The target is the bacterial proteic killer suppression protein.

Target sequence: MQRKDRQAARKLEYVDLAVQLEDLKVPPGNRLHPLSGNRQGQHAISINDQWRICFRFEGGDAYEVEVCDYH

Starting binder, a nanobody numbered sequentially along its chain: QVQLVETGGGLVQTGGSLRLSCKASGRTSSIIYMGWFRQAPGKERDFVAKILSVGSITTYADSVKGRFTISRDNASNMVYLLMNNLKPEDTAVYYCAAGLRLKLTSYSESSYNYWGQGTQVTVSS

Co-folded model of the target and the binder:
């Protein structure tokens, strides 16, 4: 198992366990932020300096979840 | 709309191997995870394995760990279940399933939104 897969798995656990979007402000290293443009309505949290998890959060669940490279 | 089609089922001897395939088509970009369930005659449909599109994270039922391997080919929208060291108790109809919301710890079939029609695997002694 690659190190980034374990890092991604940890961050995905935060997203899975969140009951509201604001839960993802902790820990601060998540750097929770909204996305814009073609991703309007989505949010992201950081995995590391290269990768982030992008998702749409509705009703306590995360949809359209993907791992994205910083662009 | 997501359509799932399983292939690769059949008759195999105890100790043998099979690889099941599941082709996803339609709006596949919304799929977060795909998995396999199985249903033996007279039993409930049981979780076998799942793989997340994100991070290639895999989860297995205890009864298949070390024998089965789930994998994904993103280019072809295929998910595979490689089944080694098959036993008669693995005999079941195997179903492919796809989920649209993130659920890391759920083994429940209610977490999956789309299902294939199933493929029969029969393991003879």

All structures and binding effects described here are computational predictions, not measurements.

## Trial 1: V54Y and R101N

Introduced into the binder, V54Y and R101N are a large setback for predicted binding. Before the swaps, V54 in CDR2 rests against target L12, V65, E66 and V67, while R101 in CDR3 lies along target D61 and Y63. The variant cannot be placed reliably on the target. Tyrosine may crowd the valine's site, or asparagine may lack arginine's reach and charge. The starting binder remains the working design.

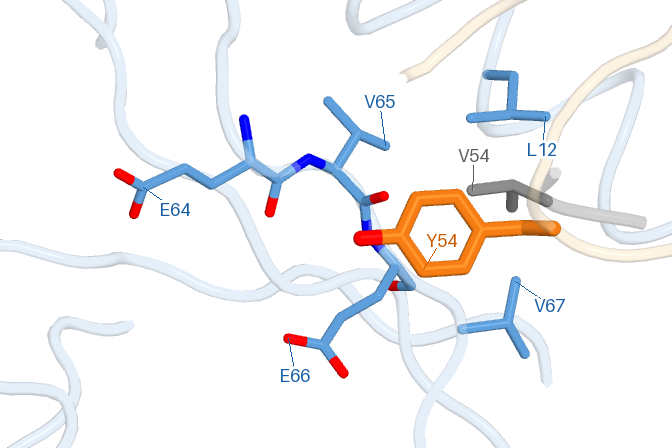
V54Y laid onto the earlier pose near target L12, V65, E66 and V67, with the old side chain gray, the new one orange and target residues blue. Throughout, dashed lines are the polar contacts of just the one model drawn; the description keeps to bonds found in a majority of the models.

## Trial 2: G55L

Carrying G55L, the binder is predicted to bind better than the working design. The CDR2 glycine only grazes target D5, whereas leucine settles against A8, A9 and L12 on the target helix, probably covering a nonpolar patch that glycine cannot. Binder L100 also gains contact with target Y63, while binder V54 and I57 lose target L12 and A9, respectively. G55L is carried forward.

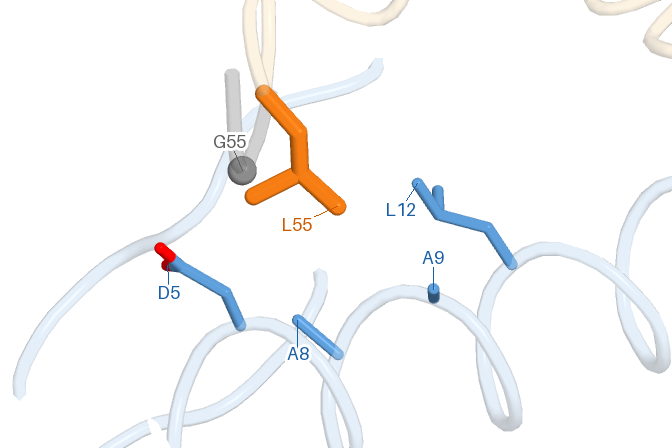
G55L beside target D5, A8, A9 and L12.

## Trial 3: I32V and L55K

Together, I32V and L55K decrease the binder's predicted affinity. In CDR1, the shorter valine keeps target V65 but loses Y63. Lysine at binder position 55 forms a salt bridge with target D5 and retains A8, but gives up A9 and L12. The changes that L55 brought to binder V54, I57 and L100 are reversed. An exposed salt bridge may be poor compensation for lost nonpolar contact, although neither swap is tested alone. Both are dropped.

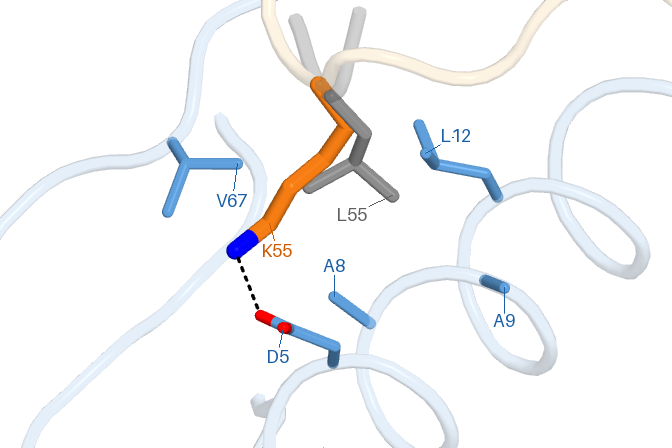
L55K near target D5, A8, A9 and L12.

## Trial 4: L100R and L102K

Introducing L100R and L102K into CDR3 sets predicted binding back sharply. In the working design, binder L100 leans on target Y63. Binder L102 sits against target L12, V15 and D16, and its backbone hydrogen-bonds to that of A62 in a target strand. No dependable arrangement emerges for the variant. Burying charge where leucines meet largely nonpolar surface is a plausible cause, and the leucines stay.

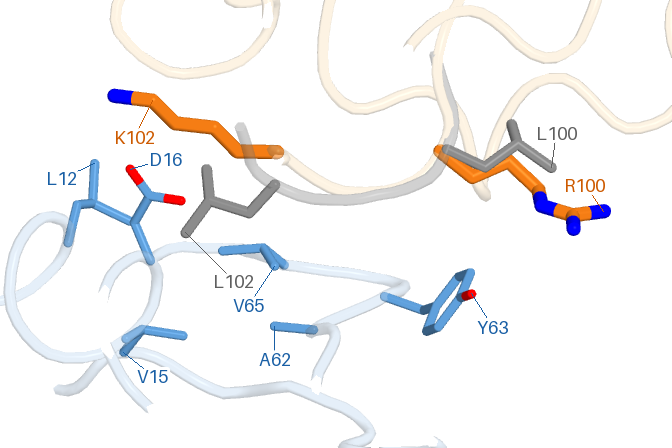
L102K and L100R laid onto the earlier pose near target L12, V15, D16, A62 and Y63.

## Trial 5: I32Q and T105S

With I32Q and T105S, the binder is expected to bind much like the working design. Glutamine trades target Y63 for E64, keeps V65 and hydrogen-bonds to the V65 backbone, so this target loop appears to accept a polar neighbor. In CDR3, serine only brushes target D16, as threonine does. Binder V54 gains target L12 and binder L102 gains V65, but K103 loses its salt bridge to target D61. These changes may offset one another, and neither swap is kept.

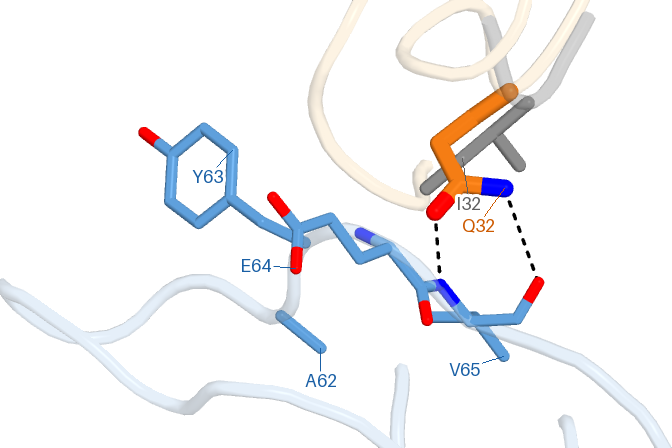
I32Q beside target Y63, E64 and V65.

## Trial 6: R101N and L104K

Within the binder, R101N and L104K greatly decrease predicted affinity. R101 originally contacts target D61 and Y63, while L104 in CDR3 covers target L12, E13 and D16 and hydrogen-bonds to D16 through its backbone. The variant's placement is too uncertain to assign contacts. Lysine might seem suited to the acidic residues, but leucine's shape may matter more. R101N also appears in the poor result of trial 1 and could be responsible instead. The working design is unchanged.

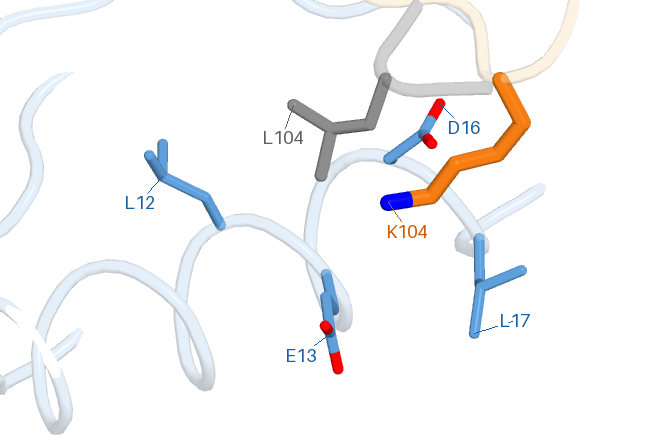
L104K laid onto the earlier pose near target L12, E13 and D16.

## Trial 7: L55T and L100V

Introduced together, L55T and L100V are a neutral change for predicted binding. Threonine only skims target D5, A8 and L12, where leucine lies firmly against the helix. Valine likewise exchanges close contact with target Y63 for slight contact with A62, Y63 and E64. Binder I57 regains target A9, and binder V54 loses V65. The thinner contacts do not explain the unchanged outcome, which suggests that both positions tolerate smaller uncharged residues. Neither swap is adopted.

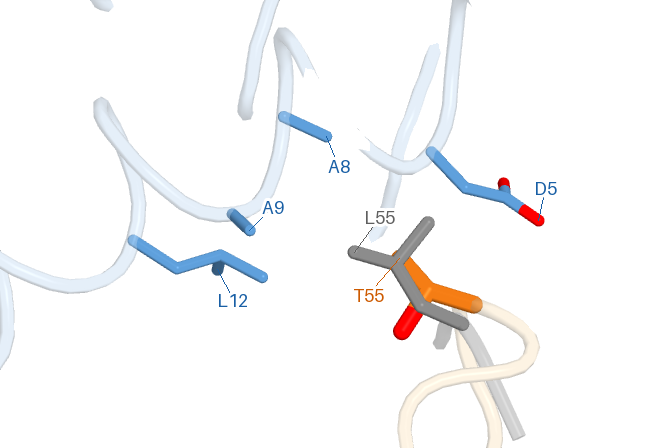
L55T near target D5, A8, A9 and L12.

## Trial 8: L55N and L102M

Carrying L55N and L102M, the binder is predicted to bind far worse than the working design. Both leucines contact the target helix, L55 at A8, A9 and L12, and L102 at L12, V15 and D16. With both replaced, no convincing complex is obtained. Since position 55 accepts threonine, suspicion falls on methionine, which is nonpolar but lacks leucine's branched shape. Asparagine may also contribute, and both swaps are discarded.

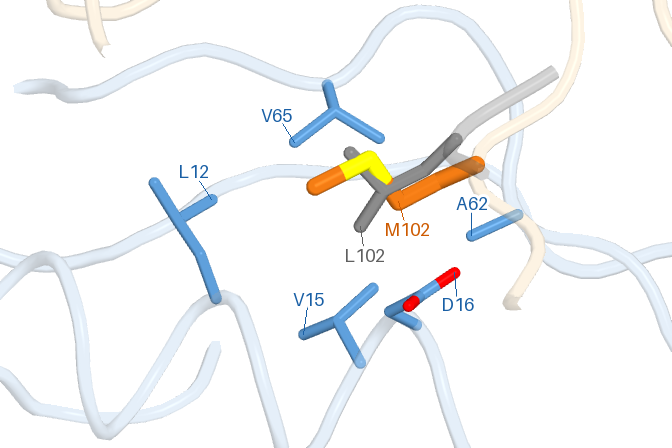
L102M near target L12, V15, D16 and A62.

## Trial 9: I32V and Y107T

The I32V and Y107T swaps increase the binder's predicted affinity. Valine again keeps target V65 and loses Y63, while position 107 in CDR3 makes no lasting target contact as either tyrosine or threonine. Target A9 passes from binder L55 to I57. These contacts do not explain the gain, and neither swap can be credited separately. The result does suggest that L55K is the costlier swap in trial 3. Both swaps enter the working design.

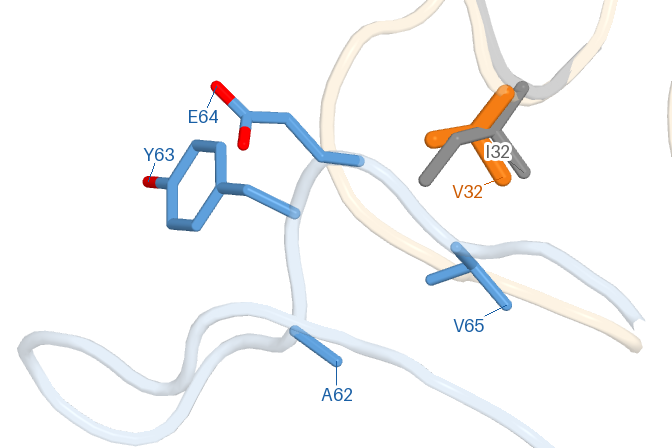
I32V near target Y63, E64 and V65.

## Trial 10: L52E and L104M

In this binder, L52E and L104M are a major setback for modelled binding. Position 52 in CDR2 only grazes target L12 before and after the swap. Methionine preserves L104's contacts with target L12, E13 and D16, including the backbone hydrogen bond, and binder L55 regains target A9. The contacts therefore leave the loss unexplained. Glutamate may be unfavorable beside a nonpolar residue on a helix that also carries acidic ones, or methionine may fit less snugly. Neither is retained.

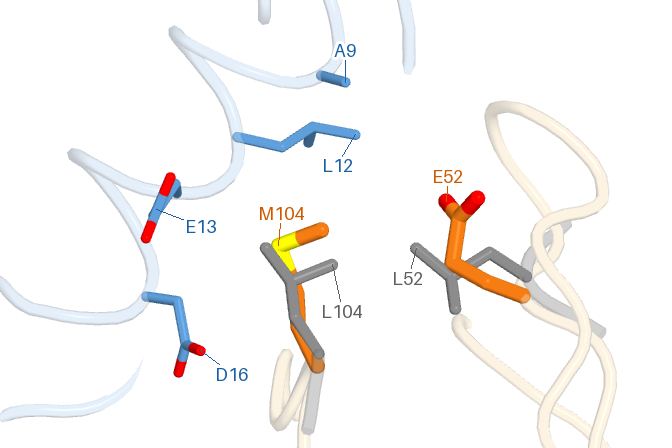
L104M and L52E near target A9, L12, E13 and D16.

## Trial 11: S53P

Carrying S53P, the binder is predicted to bind about as well as the working design. Neither serine nor proline at this CDR2 position makes sustained contact with the target. Target A9 shifts from binder I57 back to L55. The loop apparently accommodates proline's restricted backbone without benefiting from it, and serine stays.

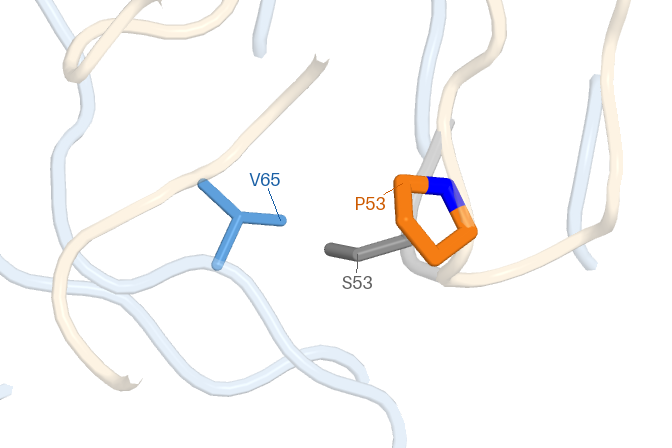
S53P near target V65.

## Trial 12: Y33Q and M34V

Within CDR1, Y33Q and M34V raise the binder's predicted affinity. Neither position contacts the target consistently, before or after. Binder V54 loses target V67, L55 loses L12 and I57 loses A9, so the contacts offer no explanation for the gain. An indirect effect on how the binding loops are supported is possible, through either swap or both. The pair joins the working design.

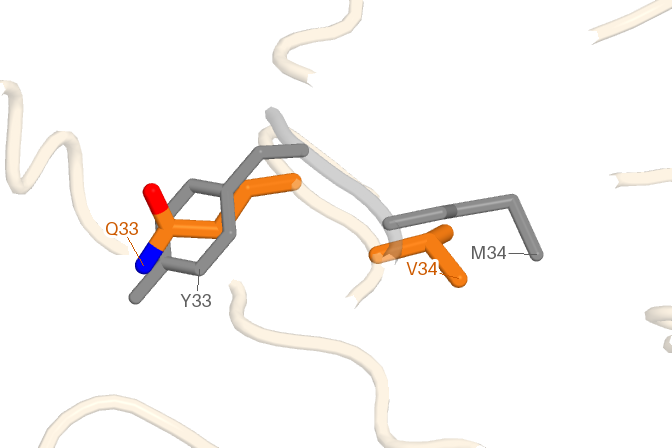
Y33Q and M34V, with no target residue close enough to be drawn.

## Trial 13: S53F and L102G

Introduced into the binder, S53F and L102G are a severe setback for predicted binding. In the working design, S53 just reaches target V65, while L102 contacts target V15 and D16 and shares a backbone hydrogen bond with A62. The variant has no reliable bound position. Glycine removes the side chain facing the helix and may loosen CDR3, while phenylalanine could crowd CDR2. Both swaps are dropped.

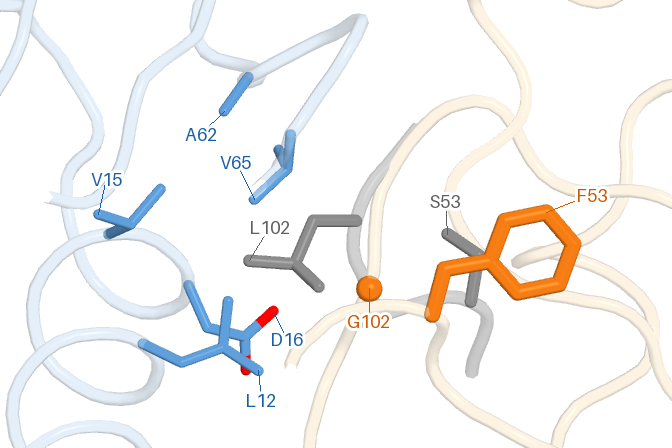
L102G and S53F near target V15, D16, A62 and V65.

## Trial 14: L55R

With L55R, the binder is expected to bind far worse than the working design. Arginine keeps leucine's contact with target A8 and adds a salt bridge to D5. Binder V54 also regains target V67, and binder L104 gains L12. The added contacts do not account for the loss. Together with lysine in trial 3, the result suggests that a long, positively charged side chain suits this spot poorly, even when paired with D5. L55 stays.

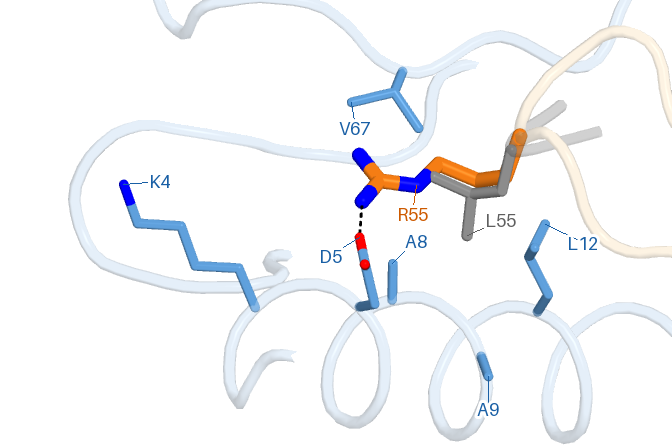
L55R beside target D5, A8, A9 and L12.

## Trial 15: I57G and R101M

Together, I57G and R101M lower the binder's predicted affinity. Glycine removes the slight contact of CDR2 residue I57 with target A9 and L12. Methionine still lies along target D61 and Y63, but cannot form the salt bridge that R101 makes with D61 in the working design. Binder L55 and L104 gain contact with target L12. The missing charge is a likely cause, although glycine could also make CDR2 more flexible. Neither swap is kept.

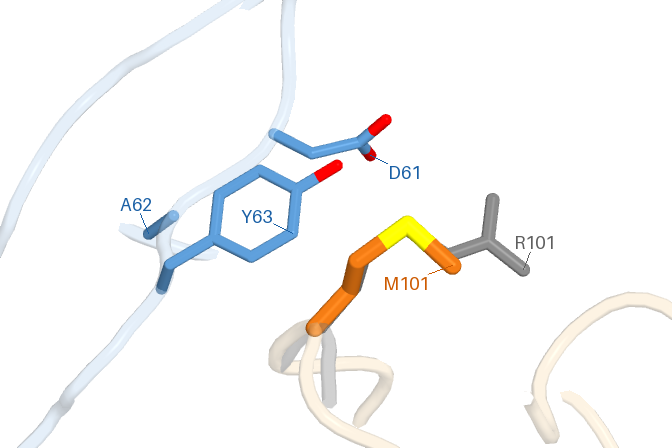
R101M beside target D61, A62 and Y63.

## Trial 16: L102N

Introduced alone, L102N is a large setback for predicted binding. Asparagine keeps the backbone hydrogen bond with target A62, but contacts V65 in place of V15 and D16. Binder R101 loses its salt bridge to target D61, and new contacts from binder V32, L55 and I57 to target E64, D5 and A9, respectively, do not compensate. The backbone bond thus appears insufficient without leucine's fit against the helix, consistent with the other replacements at this position. L102 stays.

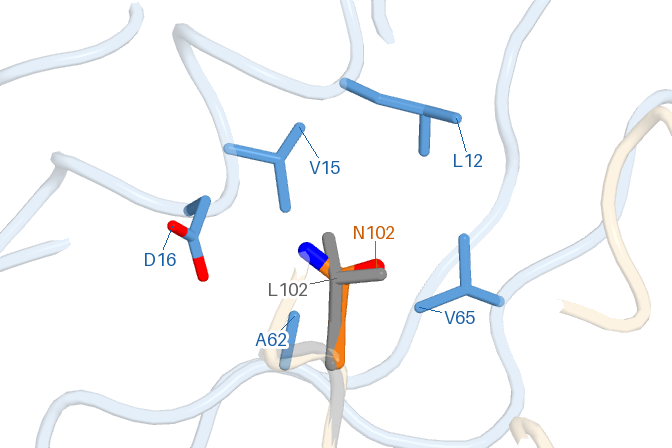
L102N near target V15, D16, A62 and V65.

## The final design

The best design overall comes from trial 12 and carries I32V, Y33Q, M34V, G55L and Y107T. It is predicted to bind far better than the starting binder, with a confidently modelled interface.

Final sequence: QVQLVETGGGLVQTGGSLRLSCKASGRTSSIVQVGWFRQAPGKERDFVAKILSVLSITTYADSVKGRFTISRDNASNMVYLLMNNLKPEDTAVYYCAAGLRLKLTSTSESSYNYWGQGTQVTVSS

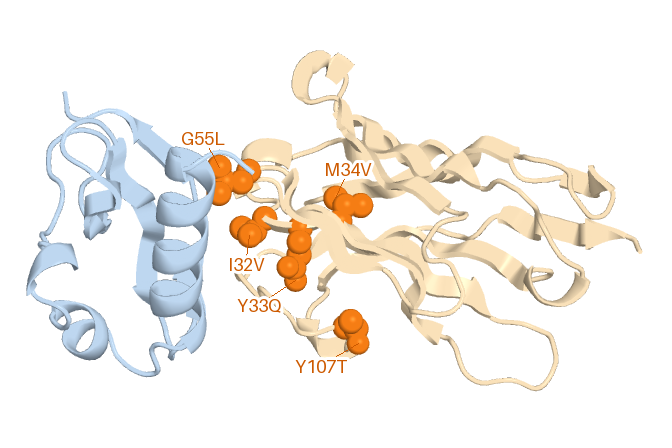
The final complex, with the target pale blue, the binder pale orange and the side chains that differ from the start as orange spheres.

## What the predictions favor

The predictions favor a binder whose CDR3 bridges the target's helix and the strand containing D61 to Y63. L102 has the strongest support: it contacts target V15 and D16 and hydrogen-bonds to the A62 backbone, and every variant replacing it fares far worse, although only asparagine is tested alone. Binder L104 covers target E13 and D16, with a backbone hydrogen bond to D16. Positive charge belongs at binder R101 and K103, which pair with target D61, while R101 and L100 also contact target Y63. The evidence for keeping R101 and L104 comes from paired swaps, and K103 is never varied.

In CDR2, the predictions favor uncharged side chains, with V54 against target L12, V65 and E66, and L55 against target A8. Leucine improves on glycine at position 55, and threonine is tolerated alongside L100V. Binder position 32 accepts valine or glutamine, and paired swaps involving positions 33, 34 and 107 help for reasons the contacts do not reveal.

The main things to avoid are replacing L102, removing the charge at position 101, and placing lysine or arginine at position 55 to reach target D5. Tyrosine at 54, glutamate at 52, arginine at 100, and lysine or methionine at 104 also warrant caution, though each appears only alongside another swap.